# Mutating a nanobody against signal peptidase I

The target is signal peptidase I from Bacteroidota, possibly a single domain of it: MNKDKHKKIIRDIGFSLLSEGKVIKIRADGYSMYPSVKPGSIVHIQAITEDTAPIPGEIVVWKRKSKFIVHRLIRIIQNNDNILYVTRGDSCSNEDAPDSADKLVGKVIRIEDPKGCITTGNDLIRKPYYLLNRSLVRILIIFRKLMRILH

The starting nanobody, numbered sequentially like the target: QVQLVESGGGSVQAGGSLRLSCAASGNTSDLTIMGWFRQGPGKEREGVASISTENDTTYYTDSVKGRFTISQDNAKNTIYLQMNSLKPEDTAMYFCAGFILNADDSDDPGVFGYWGRGTQVTVSS

Predicted structure:
């Protein structure tokens, strides 16, 4: 039985809900947005419309190869008649490749971390300290690997 | 950790009705989409109906539209499948499933699913 068939269907439903203007929840289990989005956090995603266009510093969601990618908007580039968005994870060493608005499916309006702390509104907008964030993630990964070995 | 327990299966004659229930327990607040899948004899598992837990939006496979209705009771963490005008072709093991959508940089990319043990539905001519 092909277990991956239902995963694509469920992801497509998620994208469809956003395109219908619904708010959806996505769990972020990685480190790319640490510490703003800690592993295990739930982010609430709103579709981008003319009235809800993202501004630099906000957290946005890409649809790339049927995947949700949650990164921070750094800047918007106008090149002739094309508008491109540049994003970066808060703990990533590099910016993402610029891409067009039709692949931005939403923006984060609420973050609930694993301890129940909630971030909304202007508190979502940040300029990250990338080197510090990367160093903290490296330490966290090493610590978690060590704890798994000891147990 | 989410546990899903189905109930309400059984045998019924064609044209009859059954109502399936699926009670979710554990850390259910992360579930974005819940639904019903079925696997008939010698067939692959297929989606039947699904519901967005936050906003009640529903989806159905074509073969059940107009006959089956999915619903939820958020206070009980339970979803239901009302099955009307049952046909012998609806005979299958029915599984409840709950899904979390994940960001790409997780260890389990895209979607993580919890599954119940299933409940048998048998529709006789």
């Amino acid at each position: 039985m092909n277990k991956d068939k239902h995963k694509k269907i469920i992801r497509d439903i998620g994208f469809s809900l956003l395109s219908e203007g619904k708010v959806i929840k996505i769990r972020a289990d990685g480190y790319s947005m640490y510490p703003s989005v800690k592993p295990g956090s739930i982010v609430h995603i709103q579709a981008i419309t003319e009235d809800t266009a993202p501004i630099p510093g906000e957290i946005v969601v890409w649809k790339r190869k049927s995947k949700f990618i949650v990164h921070r908007l750094i800047r918007i580039i106008q090149n002739n008649d094309n508008i491109l968005y540049v994003t970066r994870g808060d703990s990533c060493s590099n910016e993402d490749a610029p891409d067009s608005a039709d692949k931005l499916v939403g923006k984060v309006i609420r973050i609930e971390d694993p301890k129940g702390c909630i971030t909304t509104g202007n508190d979502l907008i940040r300029k990250p300290y990338y080197l510090l964030n990367r160093s903290l993630v490296r330490i966290l990964i090493i610590f978690r690997k060590l704890m798994r070995i000891l147990h | 950790q989410v546990q899903l327990v189905e109930s309400g299966g059984g045998s019924v004659q064609a044209g009859g009705s059954l109502r399936l229930s699926c009670a979710a327990s554990g850390n259910t607040s992360d579930l974005t989409i819940m639904g019903w899948f079925r696997q008939g004899p010698g067939k692959e598992r297929e989606g039947v109906a699904s519901i967005s837990t936050e906003n009640d939006t529903t989806y159905y496979t074509d073969s059940v539209k107009g006959r089956f209705t999915i619903s939820q009771d958020n206070a009980k963490n339970t979803i239901y499948l009302q099955m009307n005008s049952l046909k012998p072709e609806d005979t299958a093991m029915y599984f409840c499933a709950g899904f979390i959508l994940n960001a790409d940089d997780s260890d389990d990319p895209g979607v993580f699913g919890y599954w119940g043990r299933g409940t048998q539905v048998t529709v006789s001519s």

All structures and effects here come from computation, not from experiment.

## 1. Thr57Asn

The binder's Thr57, in CDR2, rests against the target's helical Leu17. Is the binder predicted to attach better after Thr57Asn?

No, it is predicted to attach far less well, so the starting design remains the baseline. The variant cannot be placed reliably on the target. Asparagine lacks threonine's methyl group and may be too polar a neighbor for leucine.

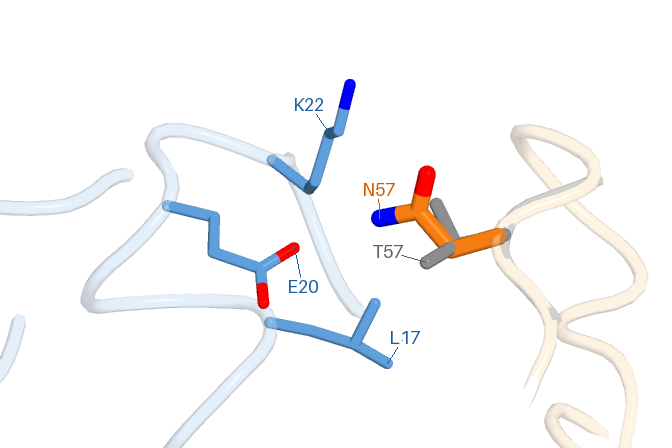
Thr57Asn, with the old side chain gray, the new one orange, and target Leu17, Glu20 and Lys22 blue. Throughout, dashed lines are the polar contacts of just the one model drawn; the text follows the consensus of the predictions, so the two can differ.

## 2. Thr32Ala, Ser52Ile, Leu101Phe and Val111Ser

Thr32 in CDR1 hydrogen-bonds to the backbone of target Lys25, and Ser52 in CDR2 touches target Leu17. In CDR3, Leu101 meets target Ile10, Phe68 and the Arg27 backbone, while Val111 lies against target Lys7, Ile10 and Arg11. What would you expect from these four mutations together?

Expect much weaker binding; the baseline stands. No trustworthy complex emerges, and the loss cannot be assigned to any one mutation.

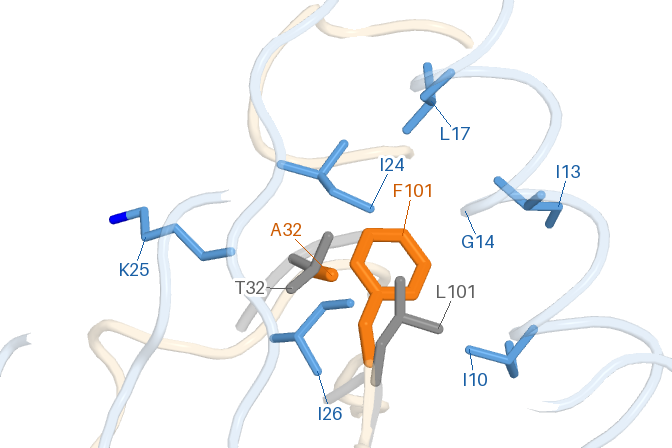
Leu101Phe and Thr32Ala, with target residues including Ile10, Ile24, Lys25 and Ile26.

## 3. Pro109Asp

Pro109 in CDR3 only grazes target Arg11. Does Pro109Asp weaken or strengthen predicted binding?

It strengthens predicted binding greatly and enters the baseline. Asp109 hydrogen-bonds through its backbone to target Arg11, although it also sits near the like-charged target Asp4. Removing proline's ring may let the loop settle into this bond, and an acid plausibly suits a target helix bearing Lys7 and Arg11.

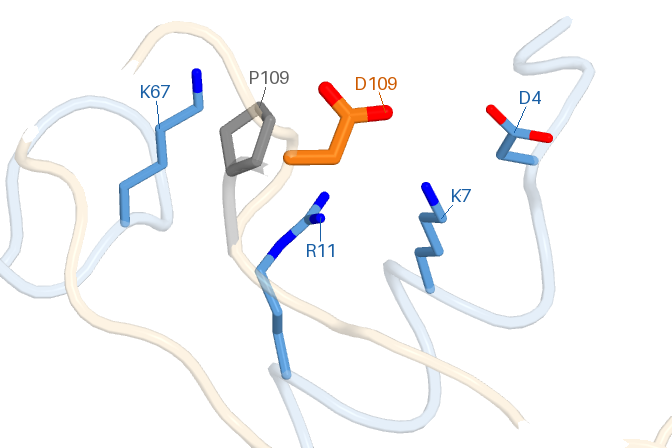
Pro109Asp, with target Asp4, Lys7, Arg11 and Lys67.

## 4. Thr32Asn

The binder's Thr32 hydrogen-bonds to the backbone of Lys25, on a target strand. Might the Thr32Asn variant be expected to bind more poorly?

Yes, poorer binding is expected, and the mutation is dropped. Asn32 keeps the bond, and binder Ala103 even picks up contact with target Val70, so the contacts do not explain the decline.

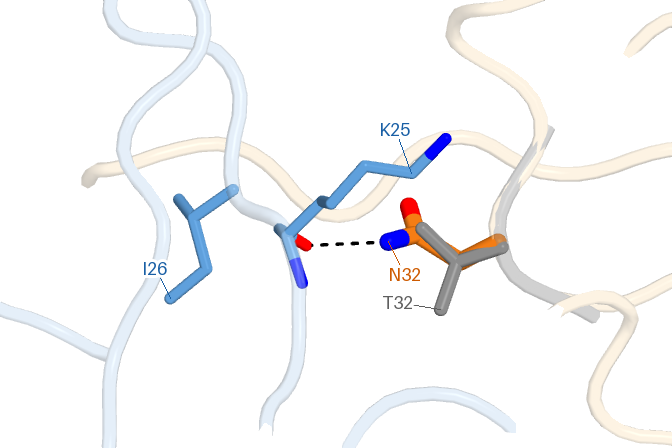
Thr32Asn beside target Lys25 and Ile26.

## 5. Ser52Asn, Phe99Ile, Leu101Val and Asp105Glu

The binder's Ser52 touches target Leu17. In CDR3, Phe99 leans on target His6 and Ile10, Leu101 meets target Phe68 and the Arg27 backbone, and Asp105 has no consistent partner. Is predicted binding preserved when all four are mutated?

No, it is predicted to fall sharply, and the baseline is unchanged. The model finds no dependable binding arrangement. Shrinking two hydrophobic side chains could loosen the interface, but this round cannot separate the causes.

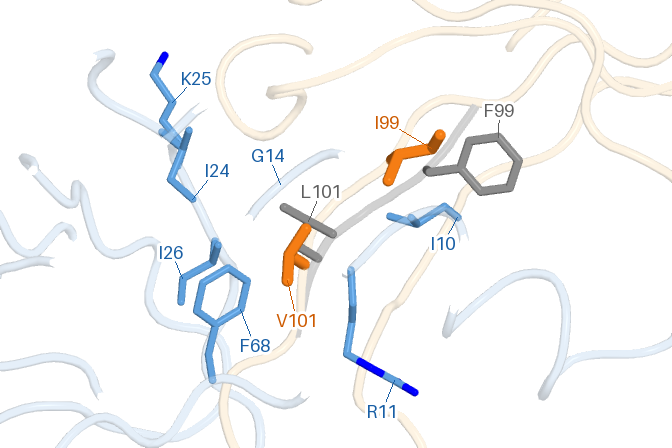
Leu101Val and Phe99Ile, with target residues including Ile10, Ile24, Ile26 and Phe68.

## 6. Ser52Arg

The binder's small Ser52 sits against target Leu17. What is the verdict on Ser52Arg?

It is strongly detrimental to predicted binding and is discarded. Arg52 contacts target Ile13 instead. Binder Ser29 and Asp30 gain interactions with target Lys25, but binder Thr32 loses its hydrogen bond to that residue and Glu54 its packing against it. Binder Ile33 also parts from target Ile13. The long, charged side chain probably fits badly against this hydrophobic helix face and shifts the binder.

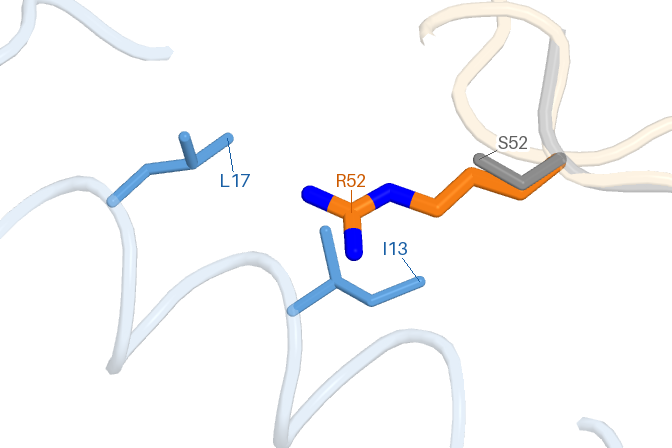
Ser52Arg, with target Ile13 and Leu17.

## 7. Ser29Tyr

Ser29 in CDR1 hydrogen-bonds through its backbone to target Lys25. Could you say whether the modelled binder attaches better after Ser29Tyr?

Yes, it attaches better in the model, and the mutation is carried forward. Tyr29 keeps the backbone bond, lies against target Lys25 and Glu112, and hydrogen-bonds to the latter. Binder Ala103 also gains contact with target Val70. Tyrosine likely suits the site because its ring can cover the carbon stems of charged side chains while its hydroxyl reaches a polar partner.

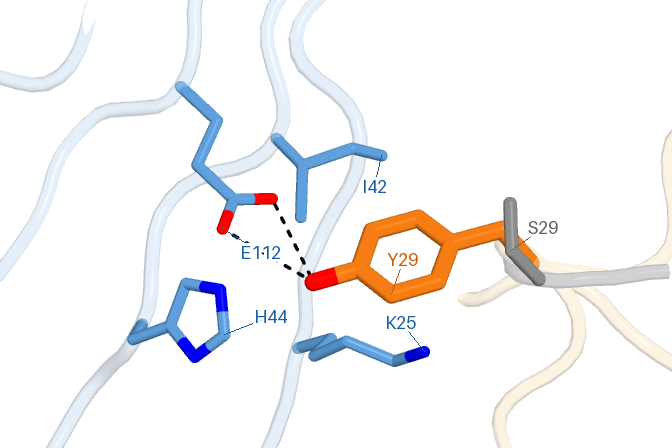
Ser29Tyr among target Lys25, Ile42, His44 and Glu112.

## 8. Ala103Asp

Ala103 in CDR3 pairs backbones with target Arg27 and touches target Val70. What would you expect if Ala103Asp were applied?

Expect roughly unchanged binding; the baseline keeps alanine. Asp103 retains the pairing, touches target Ala28 and hydrogen-bonds to the backbone of target Asp29. Binder Asp104 reaches target Ile69, and binder Asp109 forms a salt bridge with target Arg11. However, binder Asp108 nears the like-charged target Asp29, and binder Tyr29 no longer rests on target Lys25. The gains and losses may cancel.

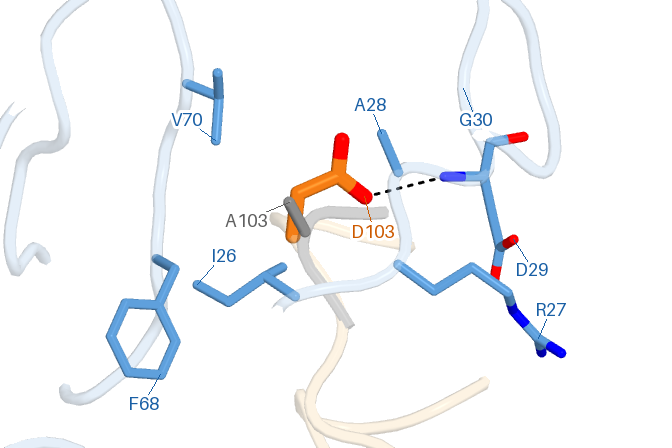
Ala103Asp, with target residues including Arg27, Ala28, Asp29 and Val70.

## 9. Asp105Glu

Asp105 in CDR3 makes no lasting contact with the target. Does Asp105Glu weaken or strengthen binding?

Neither: predicted binding is steady, and the mutation is not kept. The longer Glu105 hydrogen-bonds to target Ser32 and His71, and binder Asp109 gains a salt bridge with target Lys7. Such polar contacts may do little more than repay the cost of displacing water.

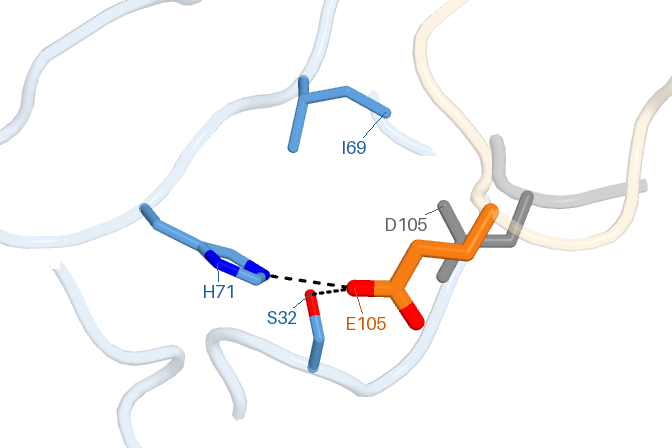
Asp105Glu, with target Ser32, Ile69 and His71.

## 10. Leu31Trp

Leu31 in CDR1 merely brushes target Lys25. Might Leu31Trp be expected to bind more poorly?

No, computed binding is similar, and the baseline stays. Trp31 is just as marginal a neighbor of target Lys25, while binder Tyr29 loses its packing there. Position 31 seems too peripheral to make use of a larger ring.

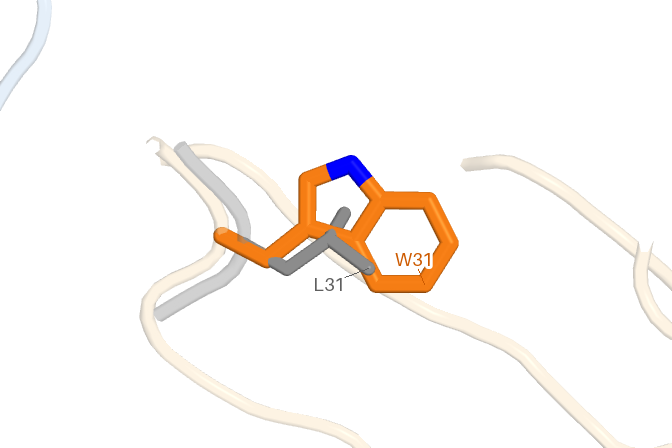
Leu31Trp, with no target residue near enough to be drawn.

## 11. Phe99Ile

The binder's Phe99 presses against His6 and Ile10 on the target helix. Is predicted binding preserved in the Phe99Ile variant?

No, predicted binding is greatly reduced, so phenylalanine stays. The variant has no reliable placement to inspect, but a smaller, branched side chain probably cannot replace the flat ring's coverage of the helix. This mutation might be enough to explain round 5, although its companions there may also have done harm.

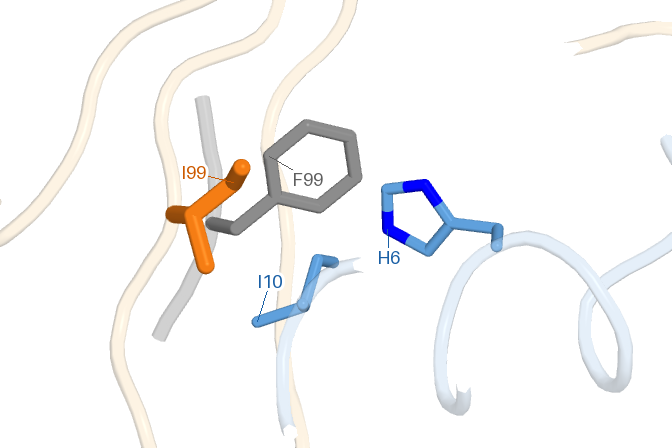
Phe99Ile beside target His6 and Ile10.

## 12. Ser106Asn

Ser106 in CDR3 makes only glancing contact with target Lys67. What is the verdict on Ser106Asn?

The prediction is neutral, and the baseline keeps serine. Asn106 forms a hydrogen bond from its backbone to target Lys67, which may be worth little with so flexible a partner.

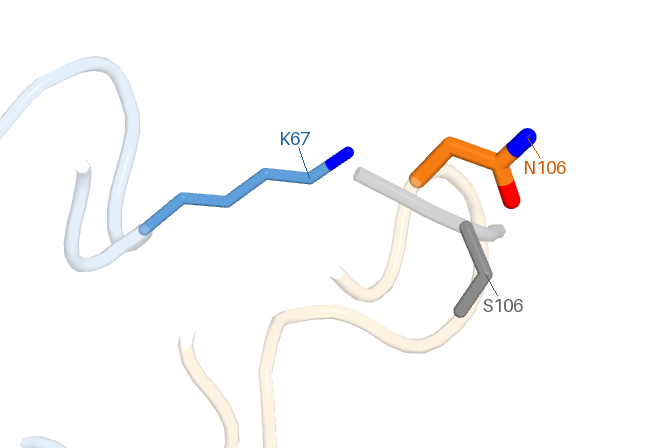
Ser106Asn beside target Lys67.

## 13. Asn55Tyr, Leu101Phe, Asn102Thr and Ser106Asp

Asn55 in CDR2 touches target Lys22. In CDR3, Leu101 meets target Ile10, Phe68 and the Arg27 backbone, Asn102 hydrogen-bonds to target Asp29, and Ser106 skims target Lys67. Is the binder predicted to attach better after these four mutations?

Yes, it is predicted to attach better, and all four join the baseline. Phe101 keeps leucine's contacts and adds target Gly14, Ile24 and Ile26. Tyr55 lies against target Lys22 and Val23 and hydrogen-bonds to the latter's backbone. Thr102 gives up the bond to target Asp29 and, like Asp106, hardly engages the target. Binder Ala103 gains target Phe68, while binder Thr32 and Glu54 lose their hold on target Lys25.

The aromatic rings plausibly supply the gain, with Phe101 filling hydrophobic space between helix and strands, but no mutation is isolated. Leu101Phe also appears in the much poorer round 2, so it does not guarantee improvement.

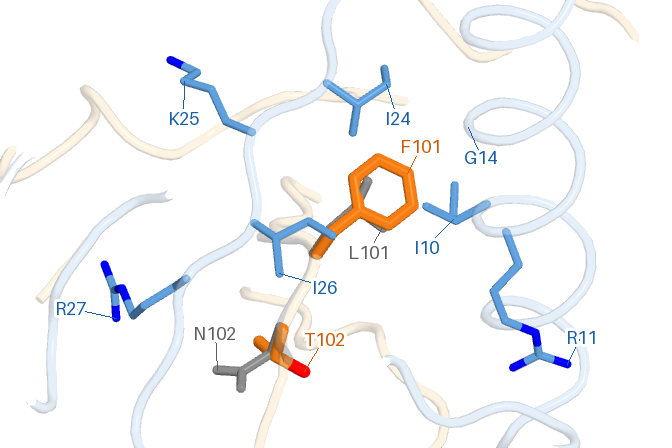
Leu101Phe and Asn102Thr, with target residues including Ile10, Gly14, Ile24, Ile26 and Arg27.

## 14. Asp30Trp, Tyr55Glu, Thr57Trp and Asp109Phe

Asp30 in CDR1 forms a salt bridge with target Arg27 and touches target Ile42. Binder Tyr55 engages target Lys22 and Val23, and binder Thr57 now only grazes target Leu17. Binder Asp109, near target Asp4, contacts target Lys7, Arg11 and Ser66. What would you expect from mutating all four?

Expect far weaker binding; none is kept. Trp30 lies against target Arg27, Gly40 and Ile42 but cannot form the salt bridge. Glu55 retains target Lys22 and the Val23 backbone bond, Trp57 covers target Ile13 and Leu17, and Phe109 scarcely reaches the target.

Elsewhere, binder Glu54 regains target Lys25 and binder Thr102 meets target Arg27, but binder Ile33, Tyr59 and Ile100 lose packing. Removing two well-placed acids may outweigh the added bulk, although individual effects are unknown.

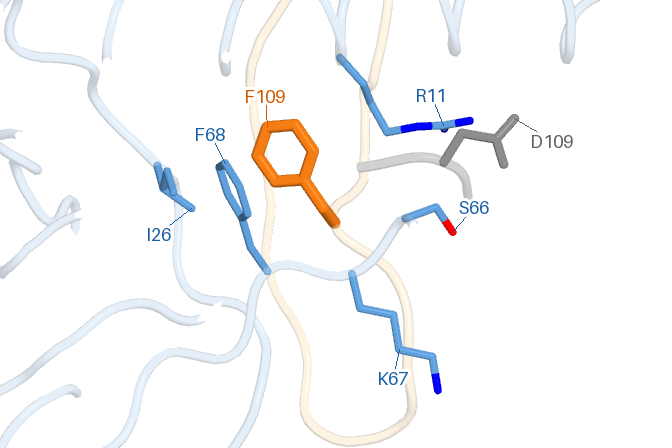
Asp109Phe, with target Arg11, Ile26, Ser66, Lys67 and Phe68.

## 15. Tyr59Gln

Tyr59 in CDR2 rests on target Ile13. Does Tyr59Gln weaken or strengthen binding?

Neither: modelled binding holds steady, and the baseline keeps tyrosine. Gln59 also rests on target Ile13, suggesting that this contact needs no aromatic ring.

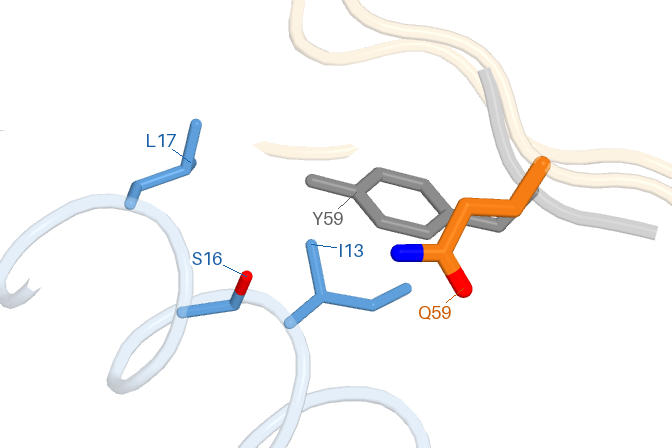
Tyr59Gln, with target Ile13, Ser16 and Leu17.

## What this target wants from a binder

The best design comes from round 13 and is predicted to bind far better than the start, with a confidently modelled interface. It carries Ser29Tyr, Asn55Tyr, Leu101Phe, Asn102Thr, Ser106Asp and Pro109Asp: QVQLVESGGGSVQAGGSLRLSCAASGNTYDLTIMGWFRQGPGKEREGVASISTEYDTTYYTDSVKGRFTISQDNAKNTIYLQMNSLKPEDTAMYFCAGFIFTADDDDDDGVFGYWGRGTQVTVSS

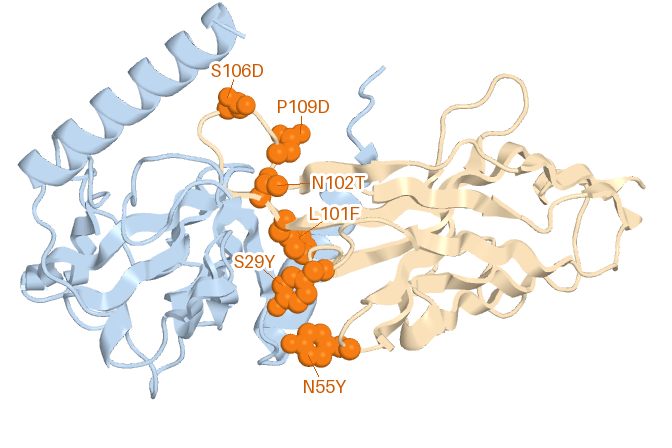
The final complex, with the target pale blue, the binder pale orange and side chains that differ from the start as orange spheres.

The predictions favor hydrophobic coverage of the target helix around His6, Ile10 and Ile13. The binder's aromatic Phe99 is the best-supported part of that surface, flanked by Ile33, Val111 and the framework's Phe37 and Trp115. Binder positions 101 and 103 pair with the backbone of target Arg27, whose charge is met by binder Asp30.

The clearest predicted gains come from aspartate replacing proline at binder position 109, beside target Lys7 and Arg11, and from tyrosine at 29, reaching target Lys25 and Glu112. Aromatic residues at binder positions 55 and 101 are supported only as part of a group.

The predictions argue against giving the binder isoleucine at 99, bulky arginine at 52, or asparagine in place of threonine at 32 or 57. The single mutations tried at 31, 59, 103, 105 and 106 make little predicted difference, even where they add hydrogen bonds.